Nanobody variants against a Rhizobiaceae thermonuclease family protein

The target, a thermonuclease family protein from Rhizobiaceae: MPLISLLAGLLAASTFVSPAPALQGLEIASAFETQSFTVIDGDTIRLDDGTRVRLNGFNAPESHKPQCDREAILGNRAKERLEELSATGRTQVMQVPCACKPGTEGTDKCNYGRSCGILTLNGRDAGKILISEGLAVPFICGKDRCPRTPRPWCN

The starting nanobody, numbered sequentially along its chain: EVQLVESGGGLVKPGGSLRLSCAASGFTVSGKILAWFRQAPGKEREFVSAIDKNDNTYYVDSVKGRFTISRDNAKNSLYLQMNSLRAEDTAVYYCAAKILLRELRKIKVYWGQGTLVTVSS

The two are predicted to dock like this:
Amino acid sequence: MPLISLLAGLLAASTFVSPAPALQGLEIASAFETQSFTVIDGDTIRLDDGTRVRLNGFNAPESHKPQCDREAILGNRAKERLEELSATGRTQVMQVPCACKPGTEGTDKCNYGRSCGILTLNGRDAGKILISEGLAVPFICGKDRCPRTPRPWCN
Amino acid sequence: EVQLVESGGGLVKPGGSLRLSCAASGFTVSGKILAWFRQAPGKEREFVSAIDKNDNTYYVDSVKGRFTISRDNAKNSLYLQMNSLRAEDTAVYYCAAKILLRELRKIKVYWGQGTLVTVSS
Repeated sequence: MPLISLLAGLLAASTFVSPAPALQGLEIASAFETQSFTVIDGDTIRLDDGTRVRLNGFNAPESHKPQCDREAILGNRAKERLEELSATGRTQVMQVPCACKPGTEGTDKCNYGRSCGILTLNGRDAGKILISEGLAVPFICGKDRCPRTPRPWCN
Repeated sequence: EVQLVESGGGLVKPGGSLRLSCAASGFTVSGKILAWFRQAPGKEREFVSAIDKNDNTYYVDSVKGRFTISRDNAKNSLYLQMNSLRAEDTAVYYCAAKILLRELRKIKVYWGQGTLVTVSS
């Protein structure tokens, strides 16, 4: 009687067990450690304390005052997608410096009075996710100045 | 108003069983990520078990094979069946839910007030 058949059965059971369940449980547990927030549009959130945060690194189509119907449609999709992603995993908001003139941060002269930040979804940058799905475009600023905001959705 | 209310805690001897319930109101438990956490005196709150939107279940290693999480959509409730209880399972158990409040477009985590489980001779 070949012992190989018993080993094959045991190996099949062992190899079917994915990464340690504790690691998977820790991943799902971290979804409950996140600060709550409101999604304003595909690139802006509001924290519970009222702080509006512009998510850096990308620009989403406008959903509030779009320049055309296509931008309105994509803007709503980007907003809803960010909500879906945020509801299903760990979210982390990190504040970062805005690309504004020195001394203007926290005023209407910087980012319309919004803070600047990065949102990660299970460790992935939300902007990179939306860009990869066709719901946003890259928007990279310098130290204290931004290029013209890219809005390639109406033409 | 969203609320989570735990019940079913109590005093039980080692080796015994308890079934915790978490009644939800203000949202439906179907399709939500739900979890049980616990906090022993003098310790930080720790993860016990979760059920995801697709009904996959997750457990911390120390409770695997002894605890079972389940959801009952008809009763809008989350359960934790706890078997083979040990002294180290003594804690306040909390139910938690991660919810998109669609009208407000707000993502929020809700916690119950907890139910005490004491495992003692």

All structures and outcomes here are computed predictions, not laboratory measurements.

1. What happens with arginine in place of Lys98, in the binder's CDR3? Prediction: Predicted affinity decreases. Lys98 hydrogen-bonds to the backbone of target Ala31, Ser86 and Gly89 and rests against target Ala87, whereas the arginine variant cannot be placed on the target with confidence. The positive charge is preserved, so the likely problem is shape: a broad guanidinium group may not fit where lysine's compact amino group meets the backbone carbonyls. The starting sequence remains the working design.

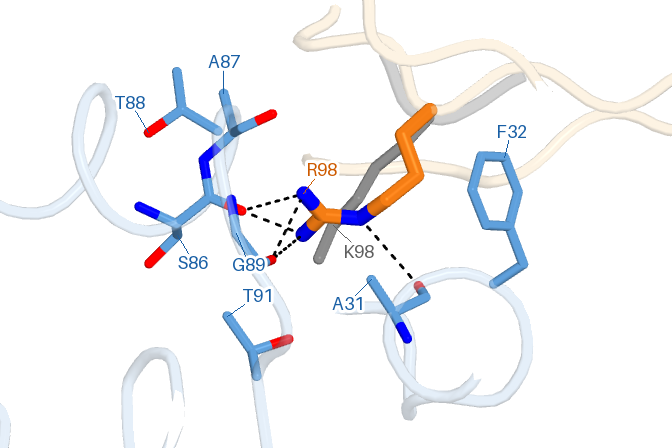
Arginine in place of binder Lys98 near target Ala31, Ser86 and Gly89, with the old side chain gray, the new one orange and target residues blue. Dashes in these pictures mark polar contacts in a single prediction; the text follows the consensus of the predictions, so the two can differ.

2. How does the binder fare with aspartate in place of Tyr58, in CDR2? Prediction: Predicted affinity decreases sharply. The tyrosine lies against Gln24 and Ile28 on a target helix, and without it no reliable binding arrangement emerges. Aspartate is probably too short to cover that surface, and its charge is a poor match for the nonpolar Ile28. Tyr58 stays.

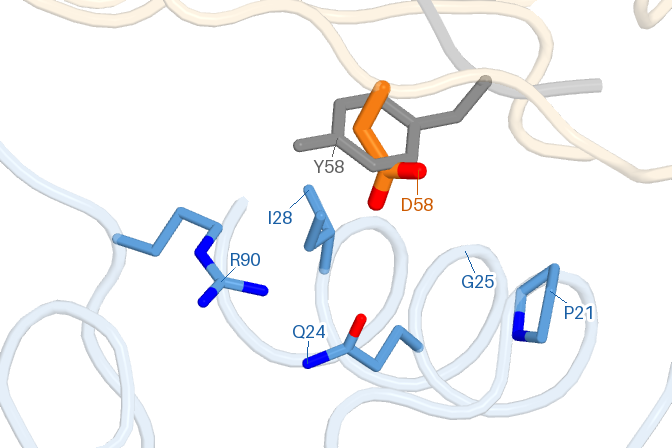
Aspartate in place of binder Tyr58, beside target Gln24, Gly25 and Ile28.

3. What follows from leucine in place of Ile33 in CDR1, together with glutamate in place of Lys106 in CDR3? Prediction: The pair increases predicted affinity. Ile33 contacts target Ile28, Phe32 and Thr88, while leucine keeps the hydrophobic contact with Phe32 and meets target Gly89. At binder position 106, a salt bridge to target Asp48 gives way to a hydrogen bond and close contact with target Ser36. Binder Asp61 also comes to rest against target Ala22. Either mutation could be responsible for the gain, and both enter the working design.

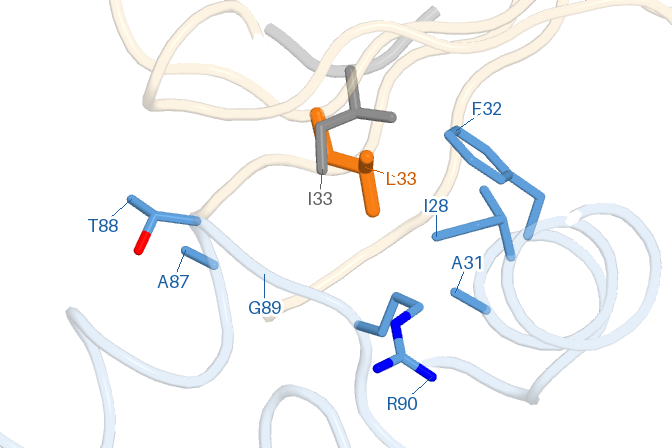
Leucine in place of binder Ile33, among target Ile28, Phe32, Thr88 and Gly89.

4. What is the effect of glutamine in place of Lys53, in CDR2? Prediction: This mutation decreases predicted affinity. Both side chains lean on Thr88 in a target loop, so the local contact does not explain the result. Elsewhere, binder Glu106 now sits near target Asp48, and repulsion between these acids may contribute. The working design keeps Lys53.

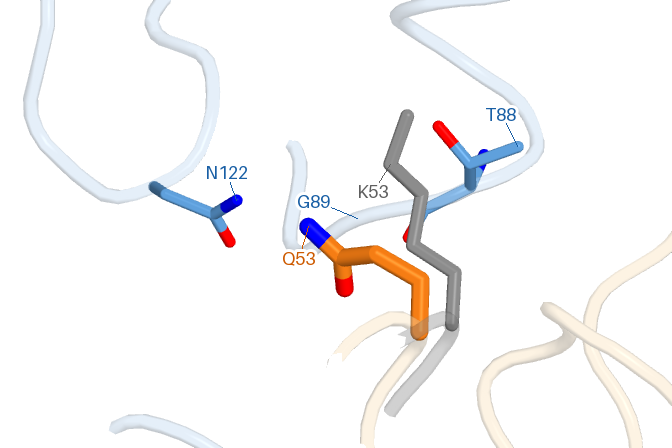
Glutamine in place of binder Lys53, near target Thr88, Gly89 and Asn122.

5. What does tyrosine in place of Leu34 do in CDR1? Prediction: There is a large decrease in predicted affinity. Leu34 only grazes target Phe32, yet the variant has no dependable modelled position on the target. This residue usually points into a nanobody's core, so a bulky ring may disturb its neighbors Leu33 and Ala35, which both contact target Phe32. Leu34 is retained.

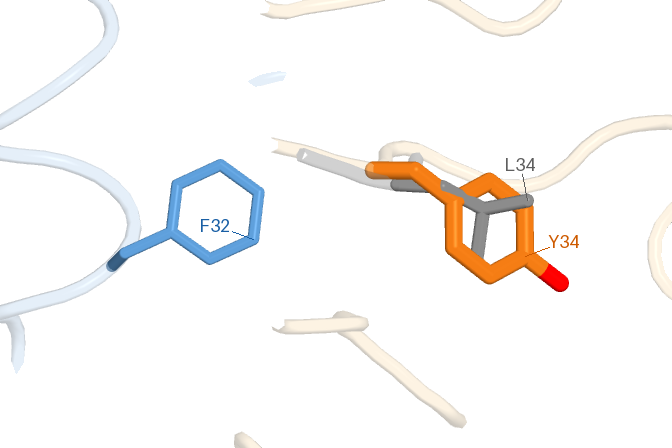
Tyrosine in place of binder Leu34, with target Phe32.

6. How does a variant perform with phenylalanine in place of Tyr59 in CDR2 and aspartate in place of Glu106 in CDR3? Prediction: Its predicted affinity decreases. Tyr59 has no consistent contact with the target, and phenylalanine merely brushes target Pro21. The shorter acid at position 106 gives up target Ser36 and hydrogen-bonds to target Thr38, while binder Lys53 ends up near the similarly charged target Arg81. Losing Ser36 is a plausible cause, but the effects of the two mutations cannot be separated. Neither is kept.

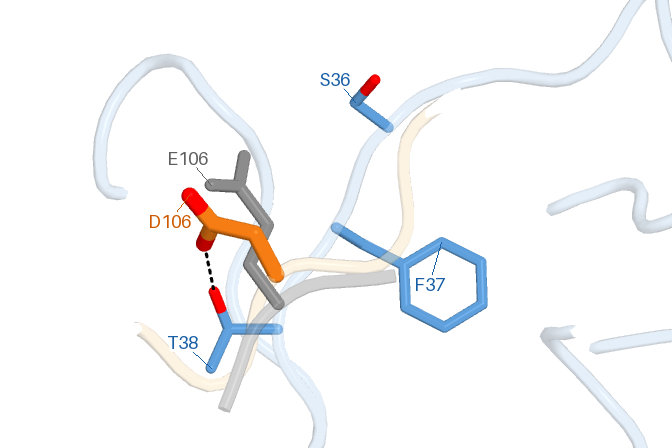
Aspartate in place of binder Glu106, alongside target Ser36, Phe37 and Thr38.

7. What if CDR3 carries proline in place of Lys98 and glutamate in place of Val109? Prediction: Predicted affinity decreases steeply. In the working design, Lys98 hydrogen-bonds to target Thr91 and the backbone of target Ala31, and Val109 sits against target Phe32. The variant's complex is too uncertain to assign contacts. Proline cannot donate those hydrogen bonds, and glutamate would put a charge beside an aromatic ring, so either could do harm. Both are discarded.

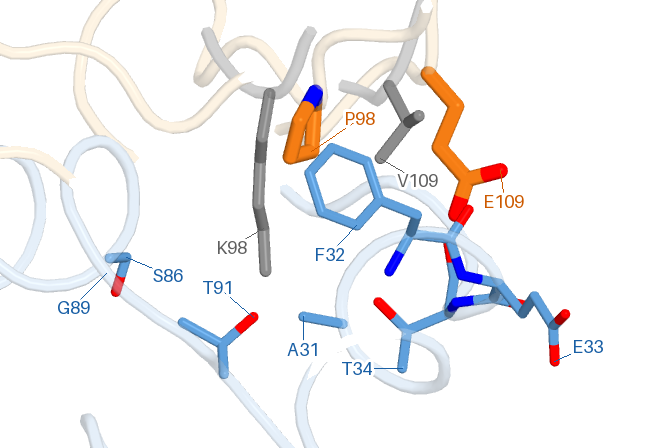
Proline in place of binder Lys98 and glutamate in place of Val109, overlaid on the earlier design's pose near target Ala31, Phe32 and Thr91.

8. With Leu33 and Glu106 now present, what comes of aspartate in place of Tyr58 in CDR2? Prediction: Once again, predicted affinity decreases greatly. Tyr58 covers target Ile28 in the working design, and the aspartate variant finds no convincing placement. The same result in both backgrounds suggests that this part of the target helix needs a large, mostly nonpolar partner. The tyrosine remains.

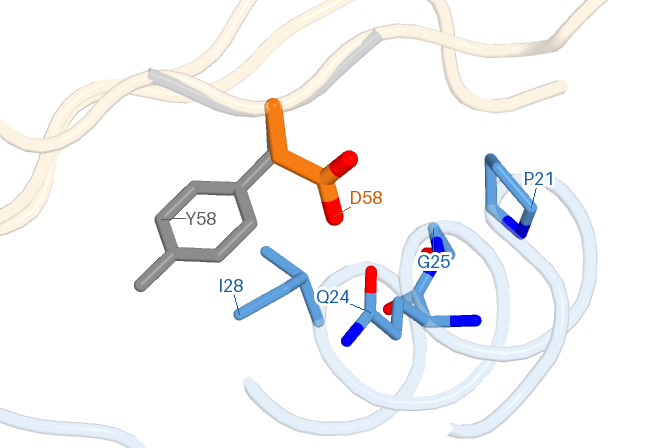
Aspartate in place of binder Tyr58, superimposed on the earlier design's pose beside target Pro21, Gln24, Gly25 and Ile28.

9. What results from methionine in place of Ala97 and aspartate in place of Arg105, both in CDR3? Prediction: Predicted affinity is essentially unchanged. Position 97 makes only glancing contact with target Phe32 in either form. Arg105 forms a salt bridge with target Glu83, whereas aspartate forms one with target Lys79, lies against both of these residues and makes a backbone hydrogen bond with target Val39. Those gains may be offset by repulsion from Glu83 and the lost contact between binder Asp61 and target Ala22. The working design stays as it is.

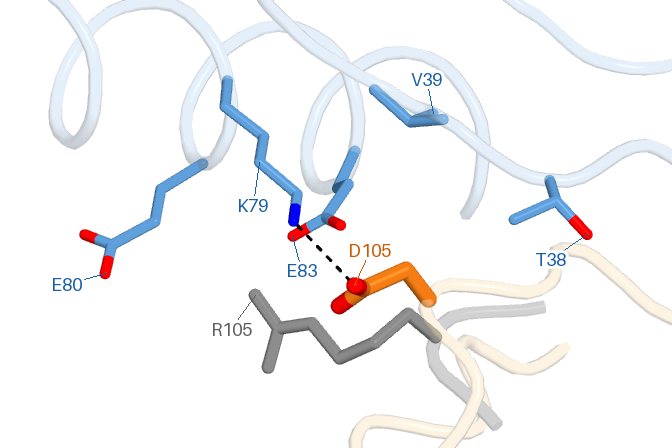
Aspartate in place of binder Arg105, near target Val39, Lys79 and Glu83.

10. How does the binder respond to proline in place of Arg102, in CDR3? Prediction: Predicted affinity increases greatly. Neither residue holds a steady contact with the target, so direct interactions do not account for the gain. Proline restricts the backbone and may hold CDR3 in a shape suited to binding, though removing the arginine's charge could also matter. Pro102 joins the working design.

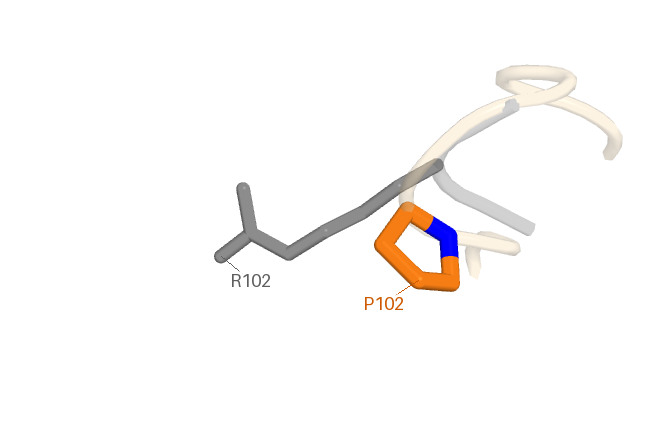
Proline in place of binder Arg102, with the old binder overlaid on the new pose and no target residue close enough to draw.

11. What happens with tyrosine in place of Glu106, in CDR3? Prediction: A large decrease in predicted affinity follows. Glutamate hydrogen-bonds to target Ser36, while tyrosine spreads across target Ser36, Phe37 and Thr38 and hydrogen-bonds to target Asp48. Binder Arg105 also comes near the positive charge of target Lys79. The broader contact apparently does not make up for that repulsion or for losing the acid and its bond to Ser36. Glu106 is kept.

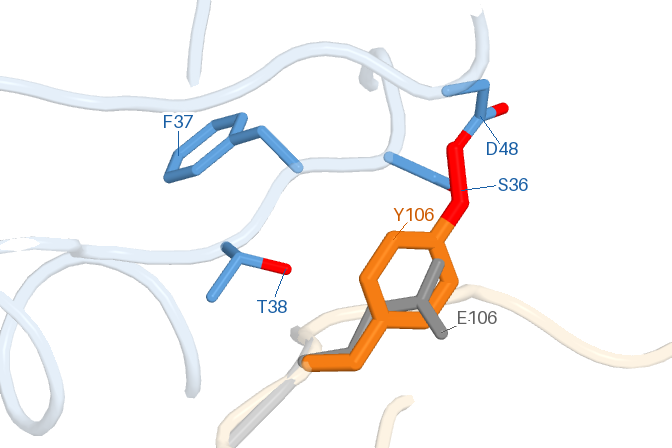
Tyrosine in place of binder Glu106, with target Ser36, Phe37, Thr38 and Asp48.

12. What does proline in place of Glu106 do? Prediction: It decreases predicted affinity. The hydrogen bond to target Ser36 disappears, and proline only skims that residue and its surroundings. Binder Lys98 loses its hydrogen bond to target Thr91, binder Arg105 loses its salt bridge to target Glu83, and binder Ile107 trades its packing against target Phe37 for Glu83. These scattered changes suggest that proline shifts the loop as well as removing a polar contact. The mutation is dropped.

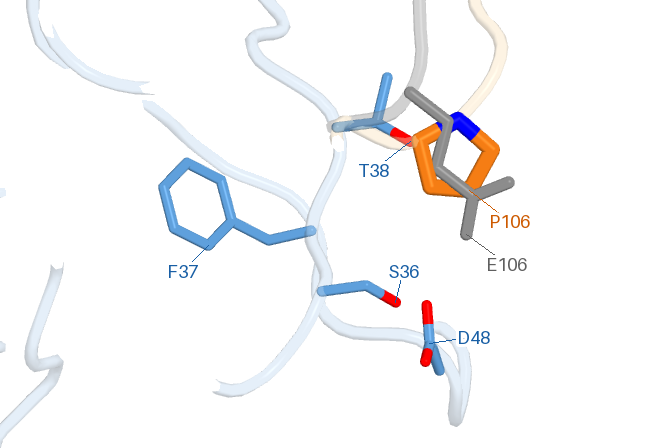
Proline in place of binder Glu106, near target Ser36, Phe37, Thr38 and Asp48.

13. What is the effect of lysine in place of Leu104, in CDR3? Prediction: Predicted affinity holds about level. Leucine and lysine each make only marginal contact with target Thr38. The side chain probably faces mostly solvent, where a charge is easy to accommodate. The working design retains Leu104.

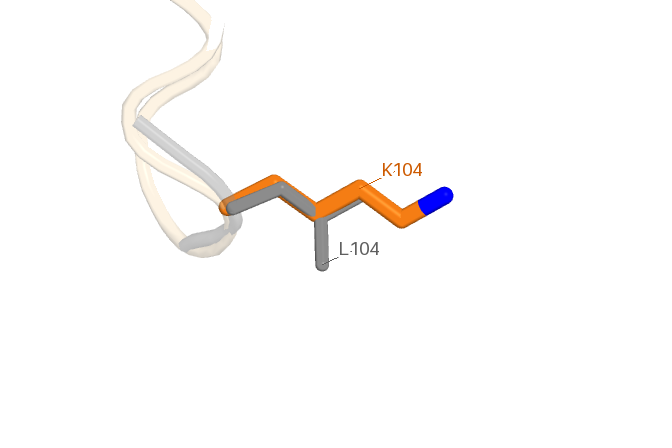
Lysine in place of binder Leu104, with no target residue near enough to be shown.

14. How does a variant fare with arginine in place of Asn54 in CDR2 and lysine in place of Glu106 in CDR3? Prediction: Together they decrease predicted affinity sharply. Position 54 has no lasting target contact before or after. Lys106 restores the salt bridge to target Asp48 and still touches target Ser36, but does not hydrogen-bond to it. This fits a preference for glutamate at position 106, although Arg54 may share the blame. Neither mutation is carried forward.

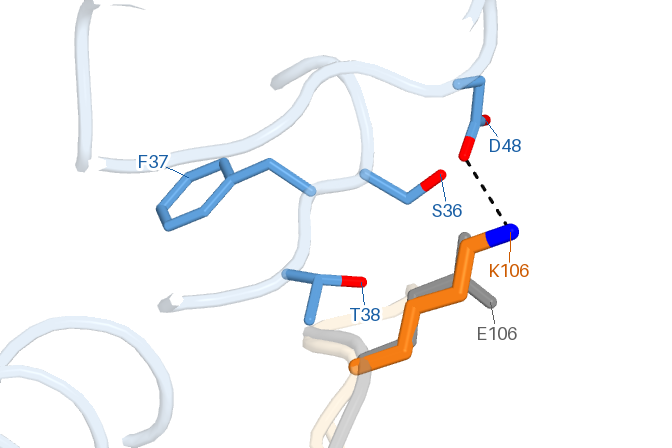
Lysine in place of binder Glu106, beside target Ser36, Phe37, Thr38 and Asp48.

15. What comes of histidine in place of Leu101, in CDR3? Prediction: Predicted affinity increases. Neither side chain engages the target consistently. Elsewhere, binder Tyr58 gains contact with target Gln24 while binder Trp111 loses contact with target Phe32, an exchange that does not clearly explain the result. A more polar residue may favor a different loop shape or better suit an exposed position. His101 enters the working design.

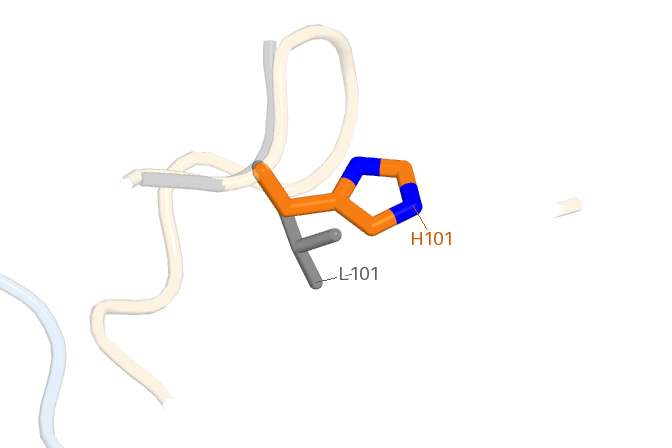
Histidine in place of binder Leu101, with no target residue close enough to appear.

The best design overall has leucine in place of Ile33, histidine in place of Leu101, proline in place of Arg102 and glutamate in place of Lys106. Its predicted affinity is far higher than that of the starting nanobody, and its interface is modelled with confidence.

Its sequence: EVQLVESGGGLVKPGGSLRLSCAASGFTVSGKLLAWFRQAPGKEREFVSAIDKNDNTYYVDSVKGRFTISRDNAKNSLYLQMNSLRAEDTAVYYCAAKILHPELREIKVYWGQGTLVTVSS

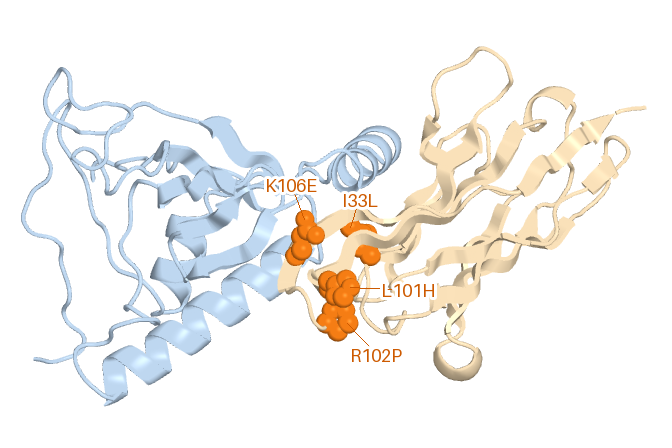
The whole final complex, with the target pale blue, the binder pale orange and the side chains that differ from the start shown as orange spheres.

What does this target want from a binder? The predictions favor a hydrophobic surface over the target helix bearing Ile28 and Phe32. Binder Leu33, Ala35, Phe37, Ala96 and Val109 surround Phe32, while binder Leu33, Phe47, Ala50 and Tyr58 cover Ile28. Most of these positions are never varied, so their roles rest on modelled contacts, but tyrosine is strongly favored over aspartate at position 58.

In CDR3, the predictions favor polar groups of the right length and shape. Lysine at position 98 reaches the target backbone at Ala31 and Gly89 and also hydrogen-bonds to target Thr34 and Thr91. Glutamate at position 106 hydrogen-bonds to target Ser36, and every variant that replaces it has lower predicted affinity. Next to it, binder Ile107 pairs its backbone with the target strand at Phe37 and lays its nonpolar side chain against target Ser86 and Ala87. Position 105 appears to accept either charge, since the target offers both Lys79 and Glu83. Away from direct contact, the predictions favor proline at binder position 102 and histidine at 101, possibly through their influence on loop shape.

The single mutations to avoid, by these predictions, are aspartate at binder position 58, tyrosine at 34, arginine at 98, glutamine at 53, and tyrosine or proline at 106. Proline at 98 combined with glutamate at 109 is also strongly disfavored. The favored binder keeps its nonpolar cover over the target helix and preserves the hydrogen bonds of Lys98 and Glu106.